Q: The target is a C-type lysozyme inhibitor domain-containing protein from Novosphingobium: MLRTSLACLVTLAALATGAQEAHAQARRQIFVQNACSRPLRVLLDYTDHKGLHDQGWYYFNPRESSYLRSPAGDKLTQIEDIPLYAYAETTDTGRKLHWQGNGPEMKRDGGIYRSMPLTTKVDGDGDILARITCD

The starting design is a 94-residue minibinder: MTVEEFFEKMYEEILKILEESDDEDAVVLFNLQVSKELYEKIKDKLKEYGIKIADKEEKKDEKGNPVVDMTFEVNRDNIDFLFEIKDIVLEALQ

Predicted structure:
Amino acid sequence: MLRTSLACLVTLAALATGAQEAHAQARRQIFVQNACSRPLRVLLDYTDHKGLHDQGWYYFNPRESSYLRSPAGDKLTQIEDIPLYAYAETTDTGRKLHWQGNGPEMKRDGGIYRSMPLTTKVDGDGDILARITCD
Amino acid sequence: MTVEEFFEKMYEEILKILEESDDEDAVVLFNLQVSKELYEKIKDKLKEYGIKIADKEEKKDEKGNPVVDMTFEVNRDNIDFLFEIKDIVLEALQ
């Protein structure tokens, strides 16, 4: 994995890029917390052993936390050593908020969205906990 | 991509969001992740220029290196401060 996480990493010159490292990467369920008092929709790609997947928009009520699931209801998994990137925006009629940063572009429904790396940690159950904040 | 190219691209992308929004008060919460070392070099200059960090989180990247995530509130009125951030970052990286 070739990523630059130094000061120069404000650029995306790092090649989006896993191989040969002799380790078995754990797959972890993805638990997302909308820590805002506003409803959000989140565009998030995830990576498992089959590669990168785009499931589209995930909708969260204010203060809602939930596992990411397929349309069939199965919890999605992500390889632990790969960052989660997301774009988010509010969905109510209040002041419009957009979350973006120095992540890759994501395409959905004819739109192009600049993502940001989500703040994540592995919780006590072994899940990836990702948090989106607006306060 | 260079720091200069990155900020020019971010400026263009954020400006497009703000200009295309029906809400004149729309805000882009721009997340900028930098090394902790770079953060320490620029934090006083950001404050000196009056650039408010709306949210800050210290963490480690996927390689275990210390990083700081800064969130800036960008709107139609203040978007040009992105170029001030660029200049501060470029100076610190010399």

How does it sit?

A: Its first strand pairs with the backbone of target Lys96, His98 and Gln100. Its first helix lies against target Arg114, and its other strands reach target Thr119. All structures and binding outcomes here are computed predictions, not laboratory measurements.

Q: The first step is V27T+F30I. Binder Val27 pairs with the target strand and rests against its Arg95 and Leu97, while Phe30 covers target Gly101. Should this bind worse?

A: Yes, far worse by prediction, with no reliable pose. Threonine adds polarity and isoleucine replaces a flat ring with a branched chain; either might disturb the pairing.

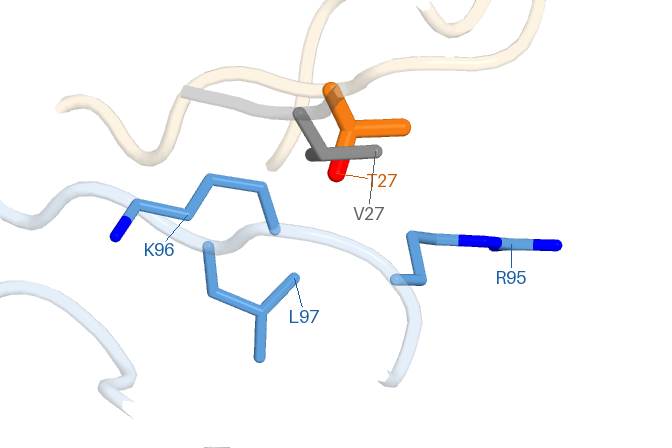
V27T overlaid on the earlier pose, with the old side chain gray, the new one orange, and target Arg95, Lys96 and Leu97 blue. The close-ups each come from a single predicted structure, whose polar contacts are dashed; the text counts only contacts that most of the models share.

Q: Binder Val28 lies against target His98 and Gln100, and Lys59 hydrogen-bonds to target Thr119. Which way does V28A+K59A shift affinity?

A: Sharply downward in the model, which cannot place the binder with confidence. Trimming both side chains probably removes support at two separate patches.

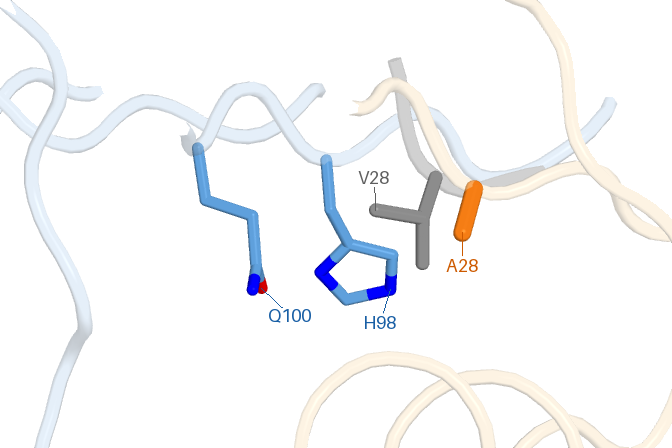
V28A overlaid on the earlier pose, beside target His98 and Gln100.

Q: Binder Glu57 and Asp69 both hydrogen-bond to target Thr119. How does E57K+D69N affect recognition?

A: Predicted recognition suffers badly, and the docking becomes uncertain. Reversing one negative charge and neutralizing another may spoil the arrangement around the threonine.

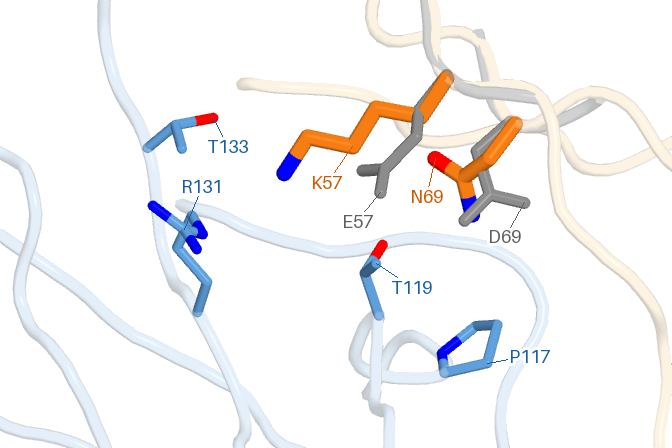
E57K+D69N overlaid on the earlier pose, with target Pro117, Thr119, Arg131 and Thr133.

Q: Binder Ala26 grazes target Lys96, while Leu29, in the paired strand, sits on target Leu97 and Trp99. Is A26E+L29V an improvement?

A: No, it is predicted to be a large setback, without a dependable pose. Valine may be too short for that hydrophobic patch, though the added charge could also matter.

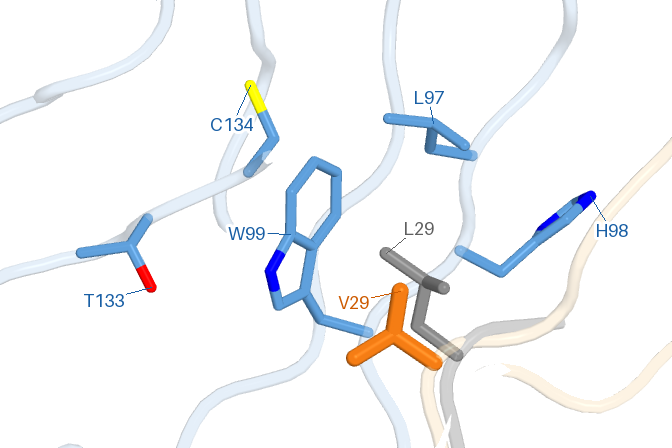
L29V with target Leu97, His98, Trp99, Thr133 and Cys134.

Q: Does E57Q alone, changing the glutamate that bonds to target Thr119, leave affinity intact?

A: Yes, predicted affinity is about the same. The pose shifts and Gln57 makes no lasting contact, so that bond looks dispensable. The trouble with E57K+D69N therefore probably involves the lysine, the loss of Asp69, or both. Ties are not carried forward.

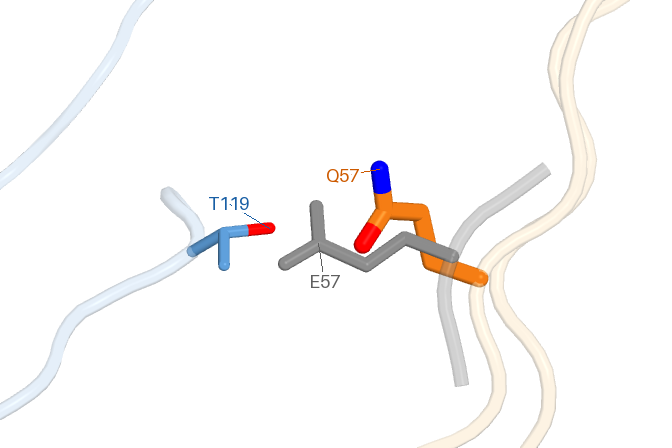
E57Q beside target Thr119.

Q: Binder Ile14 brushes target Gln100, and Asp23 hydrogen-bonds to the backbone of target Lys96. Does I14L+D23A lose or gain affinity?

A: It is expected to lose a great deal, and no clear pose emerges. Alanine cannot make the aspartate's bond, which may anchor the binder's loop, but the helix change could contribute.

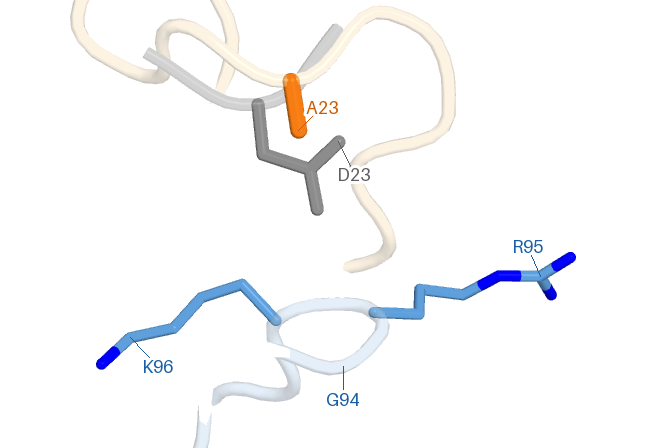
D23A overlaid on the earlier pose, near target Gly94, Arg95 and Lys96.

Q: Binder Phe6 rests on target Asn102, and Glu62 just reaches target Asp81 and Pro83. Should F6L+E62I bind worse?

A: No, it is predicted to bind far better and becomes the best design so far. In a shifted pose, Ile62 lies against target Asp81, Ile82 and Pro83, while Leu6 only grazes target Arg114. Binder Met10 and Leu32 settle onto target Asn102, and Glu13 onto target Arg114. Removing an acid near an aspartate may ease repulsion, and losing the ring may let the helix reseat.

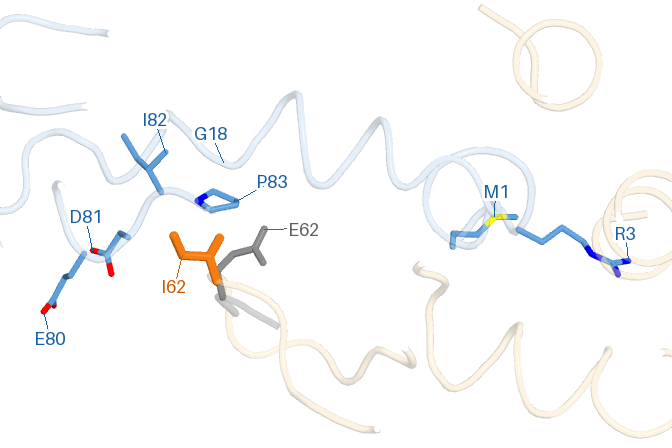
E62I with target residues including Glu80, Asp81, Ile82 and Pro83.

Q: With binder Met10 now on target Asn102, and Val28 on target His98 and Gln100, what does M10T+V28Y do to recognition?

A: Recognition suffers greatly in the prediction, leaving no trustworthy pose. Tyrosine may crowd the paired strands, while threonine has less reach than methionine and suits a helix less.

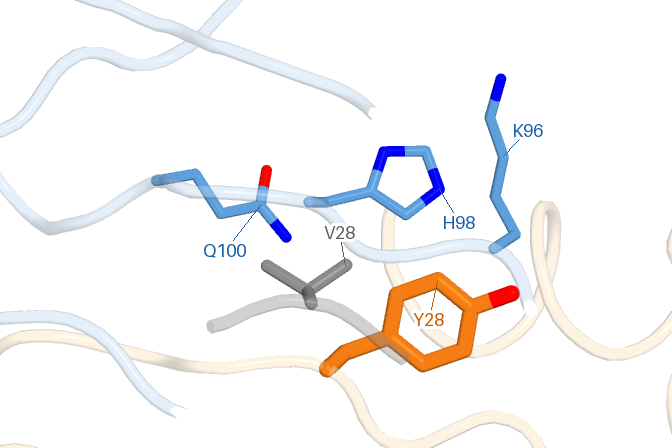
V28Y beside target Lys96, His98 and Gln100.

Q: Binder Val3 has no stable target contact at this point. Does V3L improve on the best design so far?

A: No, the two are predicted to be roughly equal, so valine stays. Leucine finds no steady partner either, probably because this end of the helix lies outside the main interface.

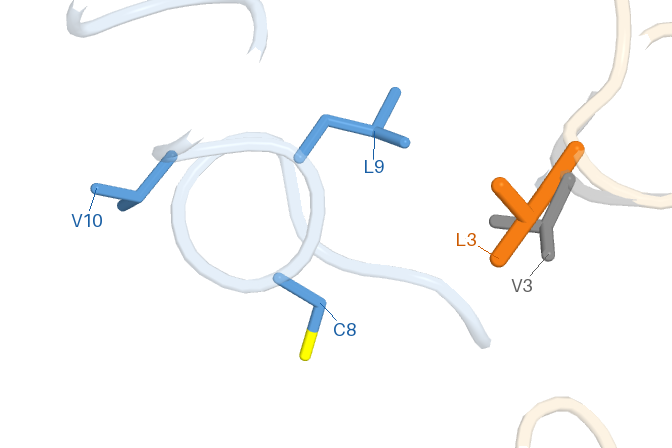
V3L with target Cys8, Leu9 and Val10.

Q: Binder Gln33 touches target Pro117 and makes a backbone hydrogen bond to target Asn102. Does Q33A preserve affinity?

A: No, computed affinity drops steeply. Ala33 loses both contacts and the pose moves. Binder Asn31 and Leu32 lose contacts with target Asn102, as does Ile62 with target Asp81. The glutamine side chain seems to hold this end of the strand in position.

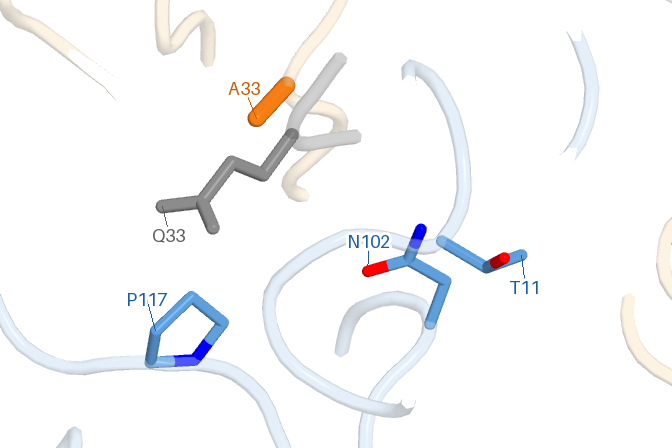
Q33A with target Thr11, Asn102 and Pro117.

Q: Binder Asn31 pairs with the backbone of target Gln100 and Asn102 and leans on target Met116. Where does N31E take affinity?

A: Far downward, by prediction, with the binder's placement unresolved. A longer, charged side chain is probably hard to accommodate against methionine where the strands meet.

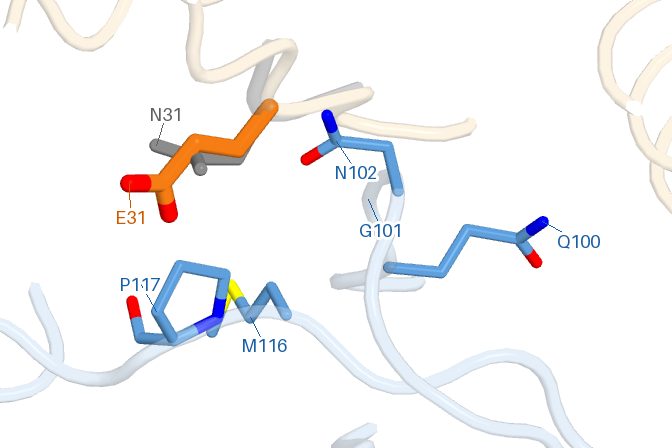
N31E among target Gln100, Gly101, Asn102, Met116 and Pro117.

Q: Binder Leu29 sits on target Trp99, and Lys63 skims target Thr17. How is recognition affected by L29D+K63S?

A: Modelled recognition is much poorer, and no convincing complex forms. Burying aspartate against tryptophan is the likelier cost, although the two changes are not separated.

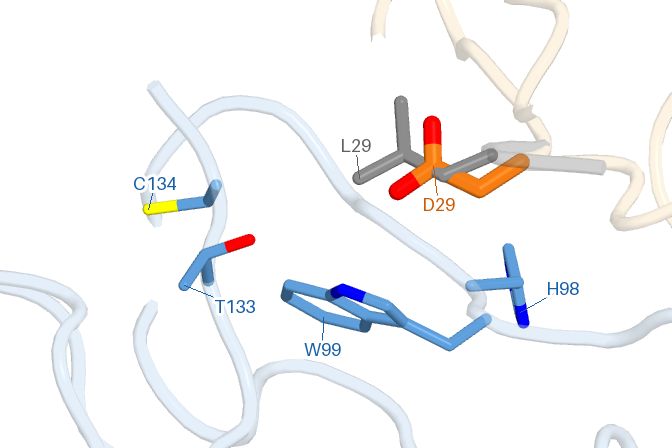
L29D overlaid on the earlier pose, with target His98, Trp99, Thr133 and Cys134.

Q: Binder Leu6 grazes target Arg114, and Leu93 makes a backbone hydrogen bond to target Arg3. Is L6I+L93A an improvement?

A: No, it comes out roughly equal in the prediction and is not kept. Neither new residue holds a contact. As the pose shifts, the binder gains packing on target Leu97 and Gln100 but loses contacts with target Asn102 and Glu105, perhaps an even trade.

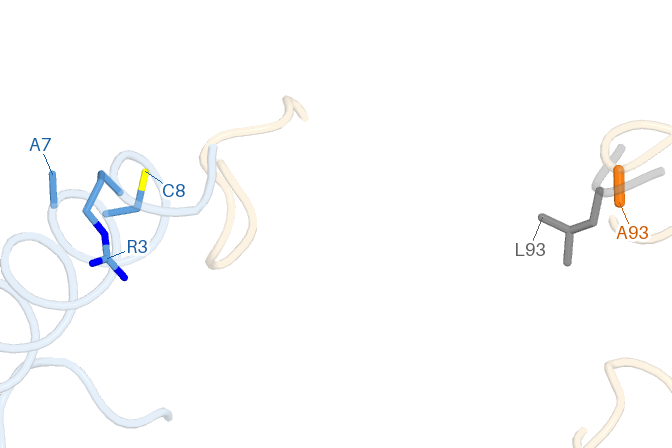
L93A with target Arg3, Ala7 and Cys8.

Q: L6F+K59R changes that same leucine, along with binder Lys59, now bonded to the backbone of target Leu118. Does affinity stay intact?

A: No, predicted affinity falls sharply. Arg59 lies against target Thr119. Phe6 reclaims target Asn102, while binder Met10 moves to target Arg114 and Glu13 loses its packing there. This suggests the ring displaces a useful methionine contact, though the arginine may share the blame.

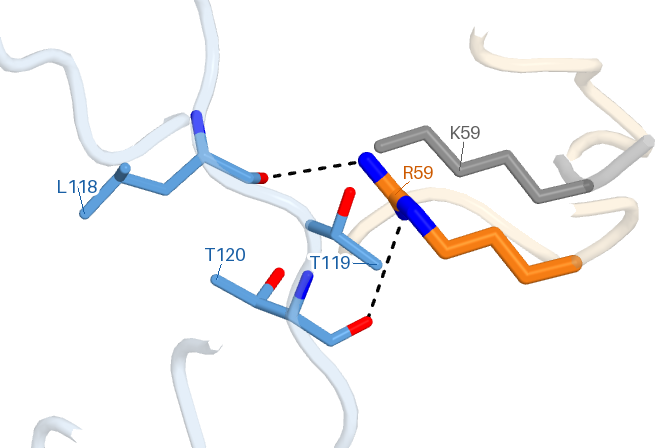
K59R beside target Leu118, Thr119 and Thr120.

Q: Binder Val27 touches target Arg95 and Leu97 and pairs with target Lys96 and His98. Does V27A lose or gain affinity?

A: It gains predicted affinity and becomes the best design so far. Ala27 gives up the packing but keeps the backbone bonds. Target Arg95 gains a backbone hydrogen bond with binder Asp25 and a salt bridge with binder Glu73, so the smaller side chain may give the arginine room to reach them.

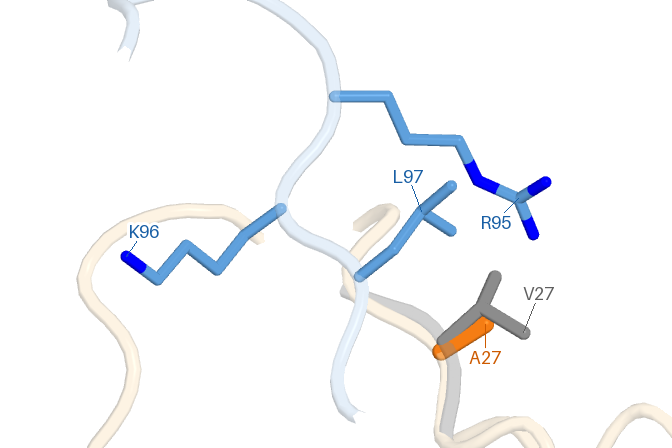
V27A beside target Arg95, Lys96 and Leu97.

Q: Binder Glu13 forms a salt bridge with target Arg114, close to target Glu105, and Leu29 touches target Trp99 and Cys134. Should E13S+L29W bind worse?

A: Yes, much worse, according to the model. Ser13 bonds to target Gln100, and Trp29 keeps leucine's contacts while adding target Asp135. But the pose shifts, and binder Lys9 also loses its salt bridge to target Glu105. The lost charge pairs may outweigh the added contacts, or tryptophan may be too bulky.

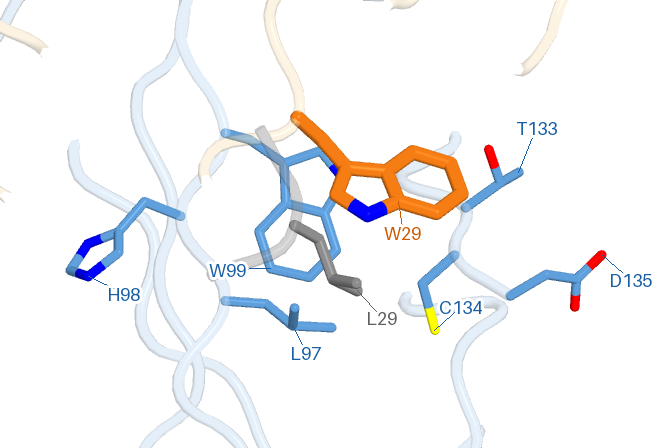
L29W with target residues including Trp99, Cys134 and Asp135.

Q: Binder Ala27 pairs with the target strand, and Val28 rests on target His98 and Gln100. In which direction does A27F+V28D move affinity?

A: Steeply downward in the prediction, with no settled pose. Phenylalanine could crowd target Arg95, and aspartate is a poor strand former that puts charge at a packing site.

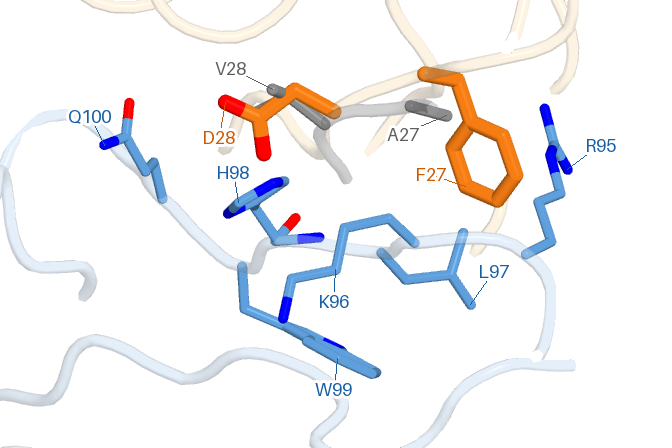
A27F+V28D overlaid on the earlier pose, along target Arg95 through Gln100.

Q: A27N+E57T changes that same alanine and binder Glu57, now only brushing target Thr119. What happens to recognition?

A: It is predicted to suffer heavily, and the binding geometry is unclear. Asparagine may suit the paired strand poorly. Position 57 tolerates glutamine in the starting design, but that does not clear threonine.

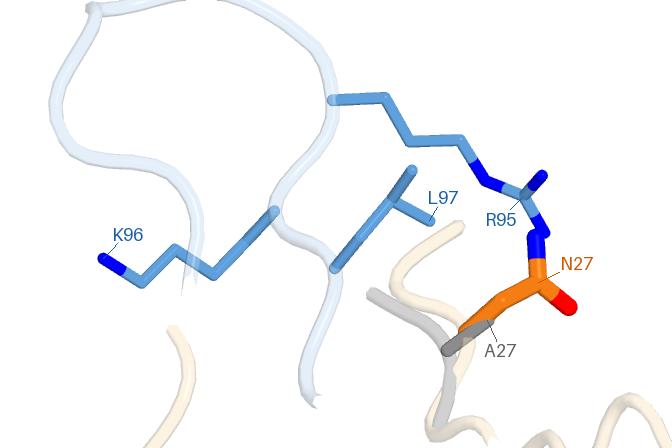
A27N overlaid on the earlier pose, beside target Arg95, Lys96 and Leu97.

Q: Binder Asp55 lightly touches target Thr133, and Met70 has no persistent target contact. Is D55N+M70I an improvement?

A: Yes, a predicted improvement, and both changes are kept. Asn55 still only grazes target Thr133, and Ile70 holds no target contact. Binder Asn31 and Gln33 even lose their bonds to target Asn102, and Ile62 its packing on target Asp81. The contacts do not explain this gain.

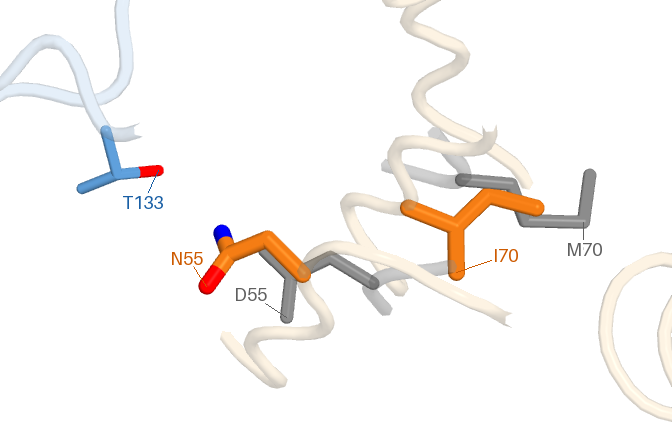
D55N+M70I with target Thr133.

Q: Which design is best overall?

A: The one carrying F6L+V27A+D55N+E62I+M70I, which has a confidently modelled interface and is predicted to bind far better than the start: MTVEELFEKMYEEILKILEESDDEDAAVLFNLQVSKELYEKIKDKLKEYGIKIANKEEKKDIKGNPVVDITFEVNRDNIDFLFEIKDIVLEALQ

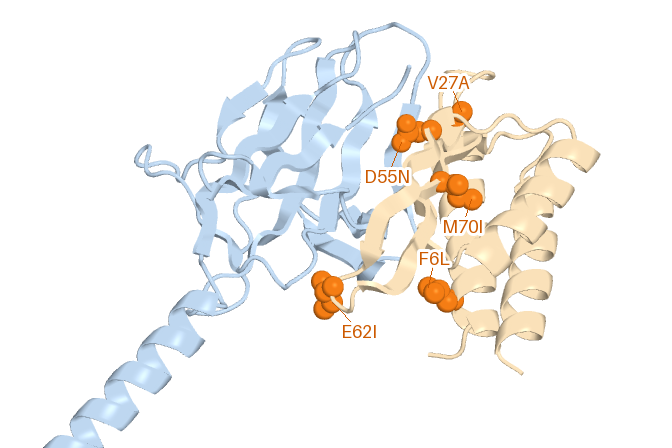
The final complex, with the target pale blue, the binder pale orange and side chains that differ from the start as orange spheres.

Q: What does this target want from a binder?

A: The predictions favor a binder strand, positions 27 to 33, paired with the backbone of target Lys96, His98 and Gln100. They prefer small Ala27 beside target Arg95, hydrophobic Leu29 on target Trp99 and Cys134, neutral Asn31 on target Met116, and Gln33 reaching target Pro117. Between these, nonpolar Val28, Phe30 and Leu32 cover target Gln100, Gly101 and Asn102.

Around the strand, they favor leucine at binder position 6 with Met10 on target Asn102, and isoleucine at 62. Binder Lys9, Glu13 and Glu73 complement the charges of target Glu105, Arg114 and Arg95, while binder Asp23 and Asp69 hydrogen-bond to target Lys96 and Thr119.

They disfavor new charges or larger aromatic side chains in the paired strand, and shortening binder Gln33. The evidence is most direct at binder positions 27, 31 and 33, where single changes isolate the effect; the other preferences rest on paired changes or modelled contacts.